Scientist: This site on an actinomycete site-specific integrase mixes greasy side chains with many arginines. How does a binder cover the first while accommodating the second?

The target sequence is: MDLFFVSRARVQDRPELYGGVGEEAVRRLDFRALPDRLPVIVDSVMRPVEPACTWFRHLAYMGRDPEDTLRHYAYIVLRLMEFLIERGRELVTATESDLVAYRRSRTELQDKPVGGSAWDREASVINTLFDWLVGQQFRRVSPLRMVGTRIKRCMALWVK

The starting 81-residue minibinder is: MEIKFKESFSEELKEIVKIKYNLQEKFGDDPEIKKIIEKSMNAIFEEAEKSSDDDPSDSVEYIFYVMFEYVFQYLDKNLEK

Predicted structure:
């Protein structure tokens, strides 16, 4: 999977790539208003990976800053999805066991382990993603909520 | 060069096809850019065929911008000013 950021300005500023006919075409295509710097994750055949791309668009529509916040979230989601794929899982099928394994890989097993406060921020983003997936009915329950009713206790397996 | 469209193409898809031909005219002998364009256009046409059922313009817009990002990354690596 690859992560890109929409660069409407770069396309519009490079008319030499598409000539006069293409220049007008580029201006017309801008009418759909994908925000500049919107994160896009694509698979090996250049298709947007869902539901992640829809979540980024939702966050941008709700006013999250594409430059800082969405960029940070996009790398978190990419790393999580790459880990889940290696386990034969997706965001919609991920289990509590998968997320516990992911935390361990991030904070203990990888070459440069993530520190506690950095992991807390990452885990907060992941929890927000799974809450959104439940709210949009991509899955029935959050894998974090299946551990118990206490979010901090569940987050203690991957956050403090 | 005259650009011909299938009658079923949306206005959005027609504009994308114009841009594709301009890129091919400019860089058409580069095998890496040819691969990028072919892969992206295959994905765009597949999403456009789904257009009657969903909001396919979002997926097509994503793939369009990703095609350019691959082209930009390639040109930045392999061309000097």
């Amino acid at each position: 999977m690859d992560l890109f950021f929409v660069s409407r300005a770069r396309v519009q500023d490079r008319p030499e790539l598409y000539g006069g006919v293409g220049e007008e075409a580029v201006r017309r295509l801008d009418f759909r208003a994908l925000p500049d710097r919107l994160p896009v994750i694509v698979d090996s055949v250049m298709r947007p990976v869902e539901p992640a791309c829809t979540w980024f668009r939702h966050l941008a529509y709700m006013g999250r800053d594409p430059e800082d916040t969405l960029r940070h979230y996009a790398y978190i989601v990419l790393r999580l999805m790459e880990f889940l794929i290696e386990r034969g899982r997706e965001l919609v099928t991920a289990t509590e066991s998968d997320l516990v394994a992911y935390r361990r890989s991030r904070t203990e097993l990888q070459d440069k382990p993530v520190g506690g406060s950095a992991w807390d921020r990452e885990a907060s983003v992941i929890n927000t993603l799974f809450d959104w997936l439940v709210g949009q009915q991509f899955r029935r329950v959050s894998p974090l909520r299946m551990v118990g009713t206490r979010i901090k206790r569940c987050m203690a397996l991957w956050v403090k | 060069m005259e650009i011909k469209f299938k009658e079923s193409f949306s206005e959005e898809l027609k504009e994308i096809v114009k841009i594709k031909y301009n890129l091919q005219e400019k860089f058409g002998d580069d095998p890496e850019i040819k691969k990028i364009i072919e892969k992206s256009m295959n994905a765009i046409f597949e999403e456009a065929e789904k257009s009657s059922d969903d909001d396919p313009s979002d997926s097509v817009e994503y793939i369009f911008y990703v095609m350019f990002e691959y082209v930009f990354q390639y040109l930045d690596k392999n061309l000097e000013k």

Colleague: Its three helices offer both nonpolar and acidic groups. Every structure and binding change here is a computational prediction, not an observation. Mutated residues are the binder's, and the partners we name are the target's.

Scientist: Take E47->L + Y65->P. E47 grazes target R47, while Y65 lies against V6, R8, V11 and L34.

Colleague: Predicted affinity decreases sharply, and no reliable pose emerges. Proline probably disrupts helix 3 while removing a broad aromatic contact, though the mutations aren't separated.

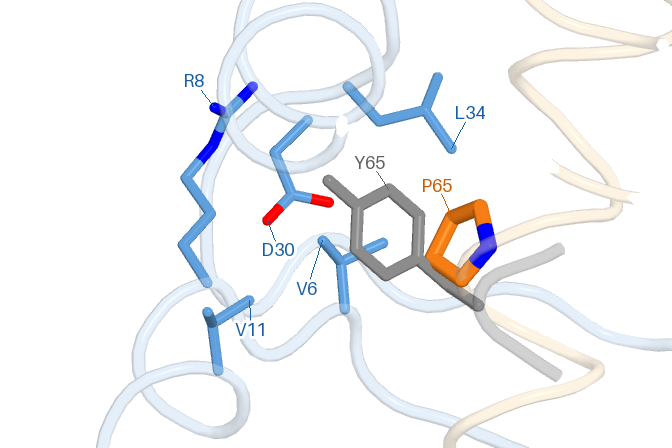
Y65->P near target V6, R8, V11 and L34, with the old side chain gray, the new orange and target residues blue. Dashes in these pictures mark polar contacts in a single prediction; the text goes by what most predictions agree on, which may be fewer bonds.

Scientist: What about I63->A + Y65->Q? I63 rests on target P48, and Y65 is that same ring.

Colleague: Predicted affinity decreases, leaving the pose uncertain. Both mutations plausibly sacrifice nonpolar surface.

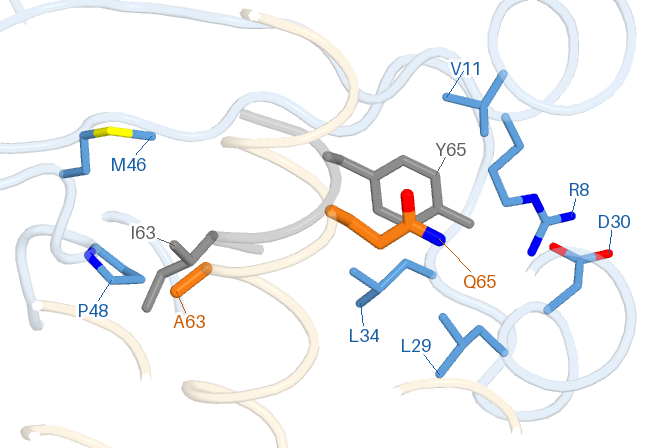
I63->A + Y65->Q overlaid on the earlier pose, near target R8, V11, L34 and P48.

Scientist: And E46->D + V66->K? E46 forms a salt bridge with target R47; V66 sits among F4, V40, V42 and M46.

Colleague: There is a large decrease in predicted affinity, with no dependable placement. Burying lysine's charge is the likelier problem, although the shorter aspartate may also miss its partner.

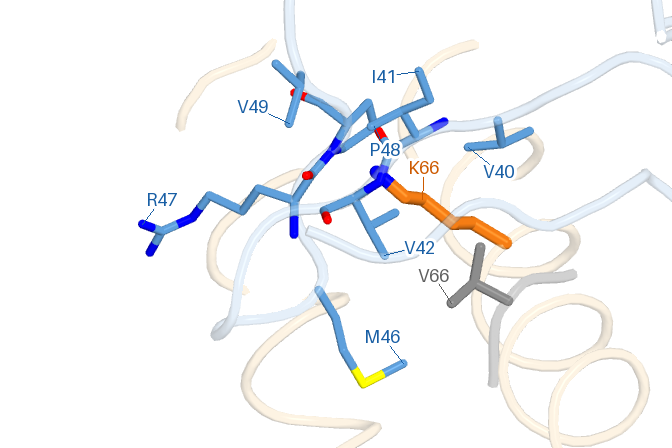
V66->K overlaid on the earlier pose, near target V40, V42 and M46.

Scientist: In E61->R + F64->L, E61 pairs with target R32 and touches L34, and F64 contacts L29.

Colleague: Predicted affinity is essentially unchanged. R61 keeps L34 but loses the salt bridge, and L64 only brushes L29, so that bridge seems dispensable. We keep the starting design.

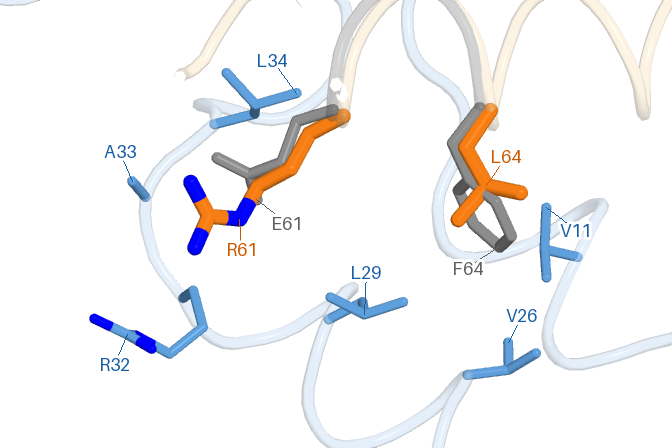
E61->R + F64->L near target L29, R32 and L34.

Scientist: How about S59->G + F68->E? S59 meets target P48, and F68 covers V11, L17 and Y18.

Colleague: That decreases predicted affinity, and the pose is unresolved. Glutamate would put charge on a greasy patch, and glycine may loosen the helix.

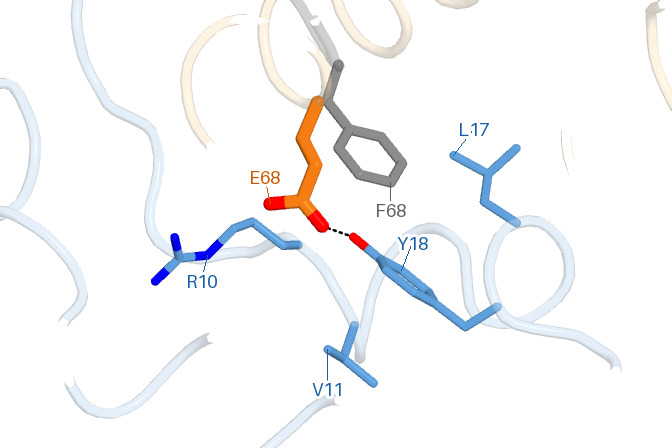
F68->E near target V11, L17 and Y18.

Scientist: Consider N22->S, in helix 1. N22 touches target Y18 and hydrogen-bonds to its backbone.

Colleague: Predicted affinity increases, making this the best design so far. S22 keeps those interactions and adds a hydrogen bond to target G22's backbone. Binder E12 and I16 also reach target F31, though some contacts elsewhere lapse. The smaller polar side chain may let the helix settle closer.

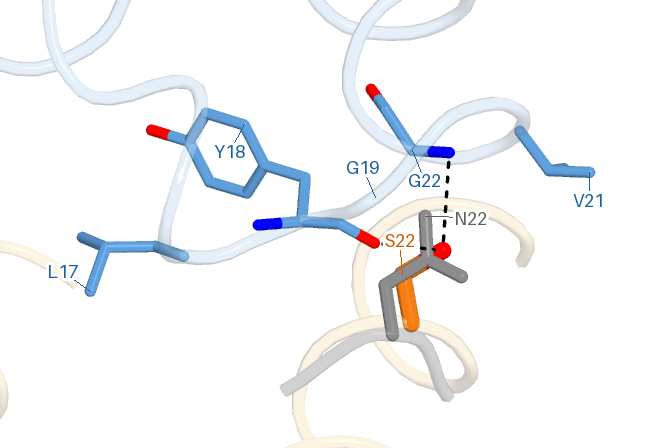
N22->S near target Y18, V21 and G22.

Scientist: From there, S22->F + V66->W? S22 makes those backbone bonds, and V66 contacts target F4, V40 and V42.

Colleague: Predicted affinity decreases steeply, without a trustworthy pose. Either ring could crowd its site, and phenylalanine lacks serine's hydroxyl.

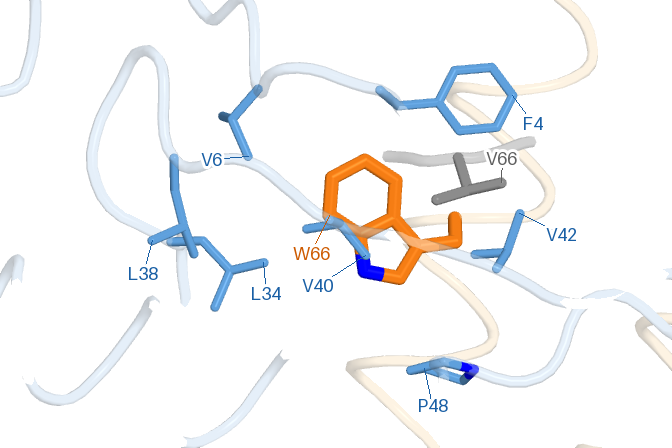
V66->W near target F4, V40 and V42.

Scientist: What of E61->L + E69->R? E61 now pairs with target R8, touches F31, A33 and L34, and bonds to the A33–L34 backbone. E69 touches F4 and pairs with R10.

Colleague: We see a decrease in predicted affinity and no settled pose. Both acids disappear, and R69 would face target R10, suggesting repulsion.

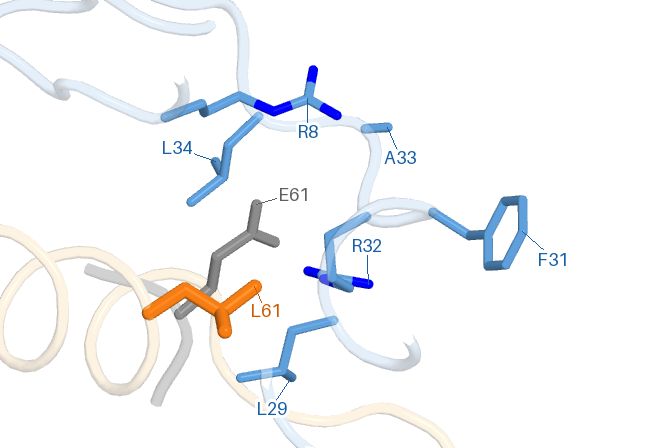
E61->L near target R8, F31, A33 and L34.

Scientist: Take E47->V + F64->Q. Binder E47 now forms a salt bridge with target R47, and F64 nestles against V11, L29 and F31.

Colleague: Predicted affinity decreases greatly, and placement is unclear. Losing either the charge pair or the ring's hydrophobic cover could explain it.

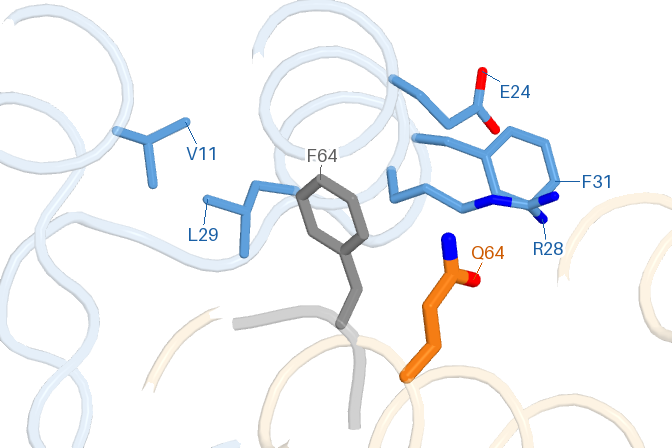
F64->Q near target V11, L29 and F31.

Scientist: And L23->A + Y70->F? L23 contacts target L17 and Y18. Y70 hydrogen-bonds to D2 and leans on F4, V42 and M46.

Colleague: The decrease in predicted affinity is large, with no credible pose. Alanine offers less surface and phenylalanine cannot make that hydrogen bond; either could matter.

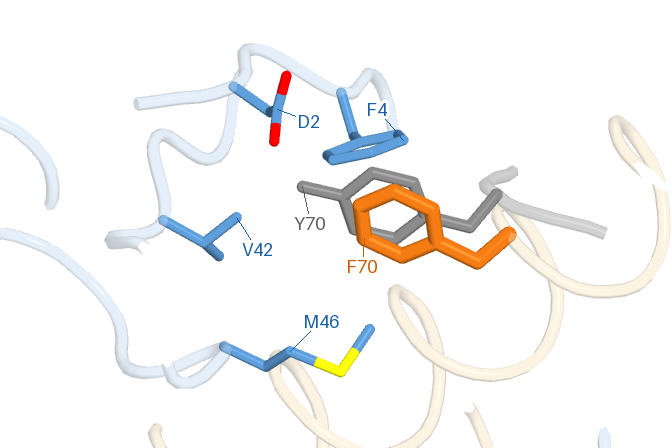
Y70->F near target D2, F4, V42 and M46.

Scientist: Suppose S22->W + E61->L. S22 bonds to the backbone at target Y18 and G22, and E61 engages R8 and the F31–L34 loop.

Colleague: Predicted affinity decreases. W22 lies against L17, Y18 and G19, and L61 against R32, but their polar bonds vanish, as do helix 1's contacts with target F31. The added grease apparently doesn't compensate.

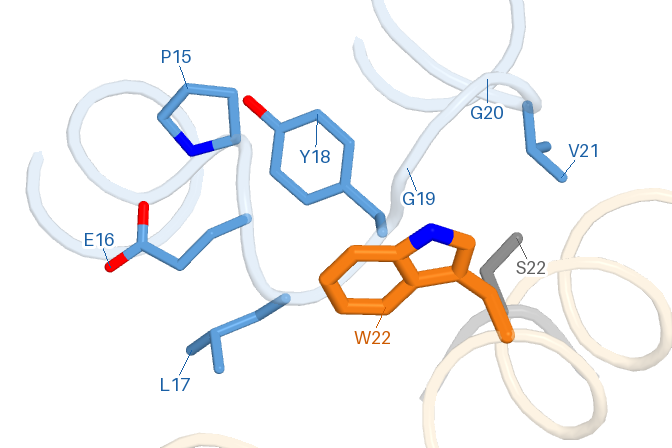
S22->W near target L17, Y18 and G19.

Scientist: What happens with L23->M + I63->V? L23 touches target L17 and Y18, and I63 touches M46 and P48.

Colleague: This candidate increases predicted affinity and becomes the best design so far. M23 only skims its partners, and V63 retains just P48. Elsewhere, binder D58, Y65 and F68 gain contacts with target R57, S7 and L17 respectively, while others drop out. The local contacts don't explain the gain, and neither mutation can be credited alone.

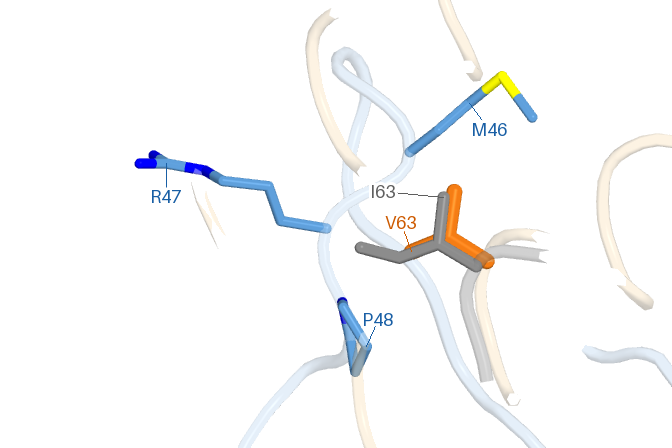
I63->V near target M46, R47 and P48.

Scientist: Building on that, I36->E + V66->L? I36 lightly touches target M46, and V66 sits against F4, V40 and V42.

Colleague: Predicted affinity decreases sharply, and the pose is undetermined. Every larger residue at 66 accompanies a loss, hinting at a tight pocket, but each has a companion mutation. Here the new charge at 36 could be responsible.

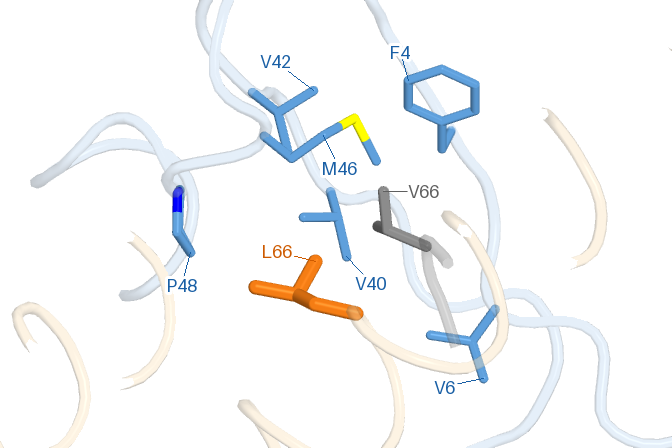
V66->L near target F4, V40 and V42.

Scientist: Consider Y62->I + Y65->T. Y62 contacts target L34, L38, V40, P48 and C53 and hydrogen-bonds to R57. Y65 spans V6, S7, R8, V11, F31 and L34.

Colleague: Predicted affinity decreases. I62 keeps L34, V40 and P48, while T65 merely grazes L29 and L34. Trimming both rings probably leaves too much surface uncovered.

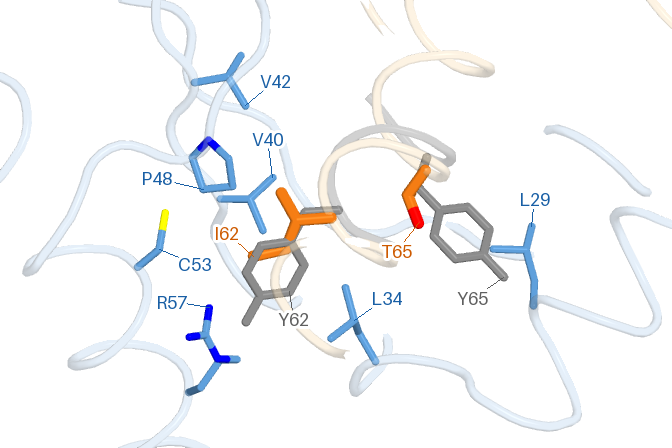
Y62->I + Y65->T near target L29, L34, V40 and P48.

Scientist: And Y65->T alone, replacing that wide-reaching ring?

Colleague: By itself it decreases predicted affinity greatly. The binder shifts, with T65 touching L29 and L34, and helix 1 loses several contacts. This isolates position 65, whose ring seems to anchor the pose. It also suggests Y62->I wasn't behind the previous loss.

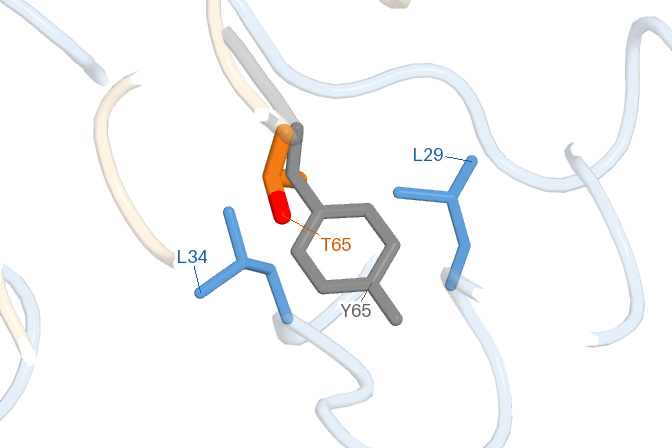
Y65->T near target L29 and L34, with the old binder overlaid on the new pose.

Scientist: What about Y62->I + F72->W? Y62 has those nonpolar contacts and its bond to target R57; F72 lies against R10, R14 and L17.

Colleague: Predicted affinity increases, so this is now the best design so far. I62 contacts V40, P48 and C53. W72 keeps phenylalanine's partners and adds a hydrogen bond to R10's backbone, presumably through its indole NH. That may help, though the gain belongs to the pair.

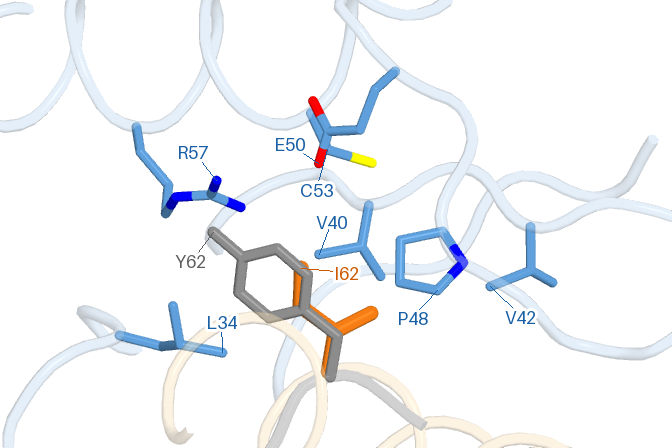
Y62->I near target V40, P48, C53 and R57.

Scientist: On that design, E61->S + Y65->T? E61 touches target F31 and L34, as does Y65, which also covers V6, S7, R8 and V11.

Colleague: A large decrease in predicted affinity follows. S61 retains only L34 and T65 only V6, consistent with losing the aromatic anchor.

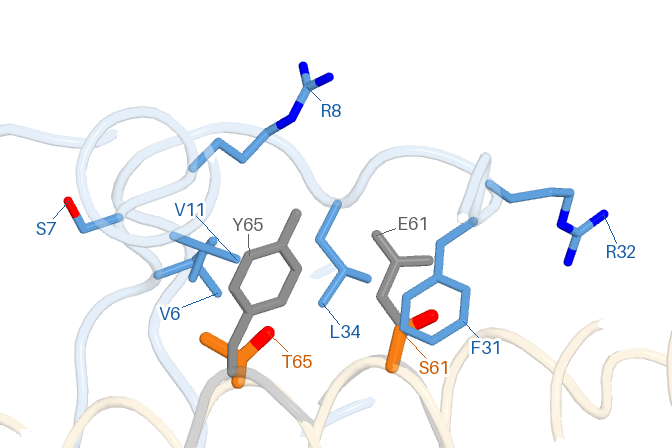
E61->S + Y65->T near target V6, R8, F31 and L34.

Scientist: And K39->T + Y65->T? K39, in helix 2, touches target V45 and M46 and bonds to S44's backbone; Y65 covers the same patch as before.

Colleague: Predicted affinity again decreases steeply. T39 keeps V45 and M46 without the hydrogen bond, and T65 makes no lasting target contact. The missing ring is the likeliest cause.

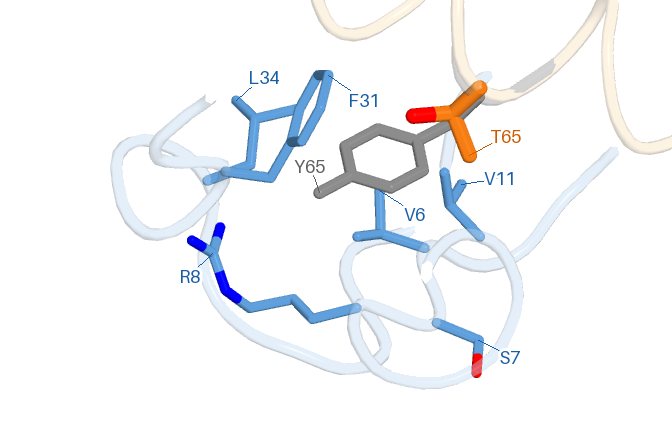
Y65->T near target V6, R8, V11, F31 and L34.

Scientist: Which design is best overall?

Colleague: The one carrying N22->S + L23->M + Y62->I + I63->V + F72->W. Its predicted affinity is far above the start's, and its modelled interface is confident.

Its sequence is: MEIKFKESFSEELKEIVKIKYSMQEKFGDDPEIKKIIEKSMNAIFEEAEKSSDDDPSDSVEIVFYVMFEYVWQYLDKNLEK

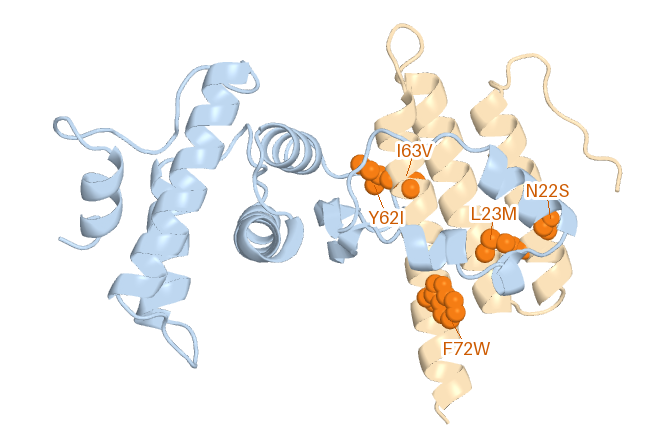
The final complex, with the target pale blue, the binder pale orange and side chains differing from the start as orange spheres.

Scientist: So what does this target want from a binder?

Colleague: The predictions favor a hydrophobic face on helix 3, anchored by tyrosine at 65. They also favor small, polar serine at 22, within reach of the target's backbone. Those positions have single-mutation evidence.

Paired mutations suggest the rest: compact branched side chains at 62, 63 and 66, nonpolar ones at 23 and 64, an aromatic at 68, and rings that donate hydrogen bonds at 70 and 72. Around that core, binder E15, E46, E47, D58, E69 and D76 pair with target arginines in the model, while the charge at 61 appears less important. The predictions argue against replacing the ring at 65, adding bulk at 22 or 66, putting charge on the greasy face, or setting arginine opposite target R10.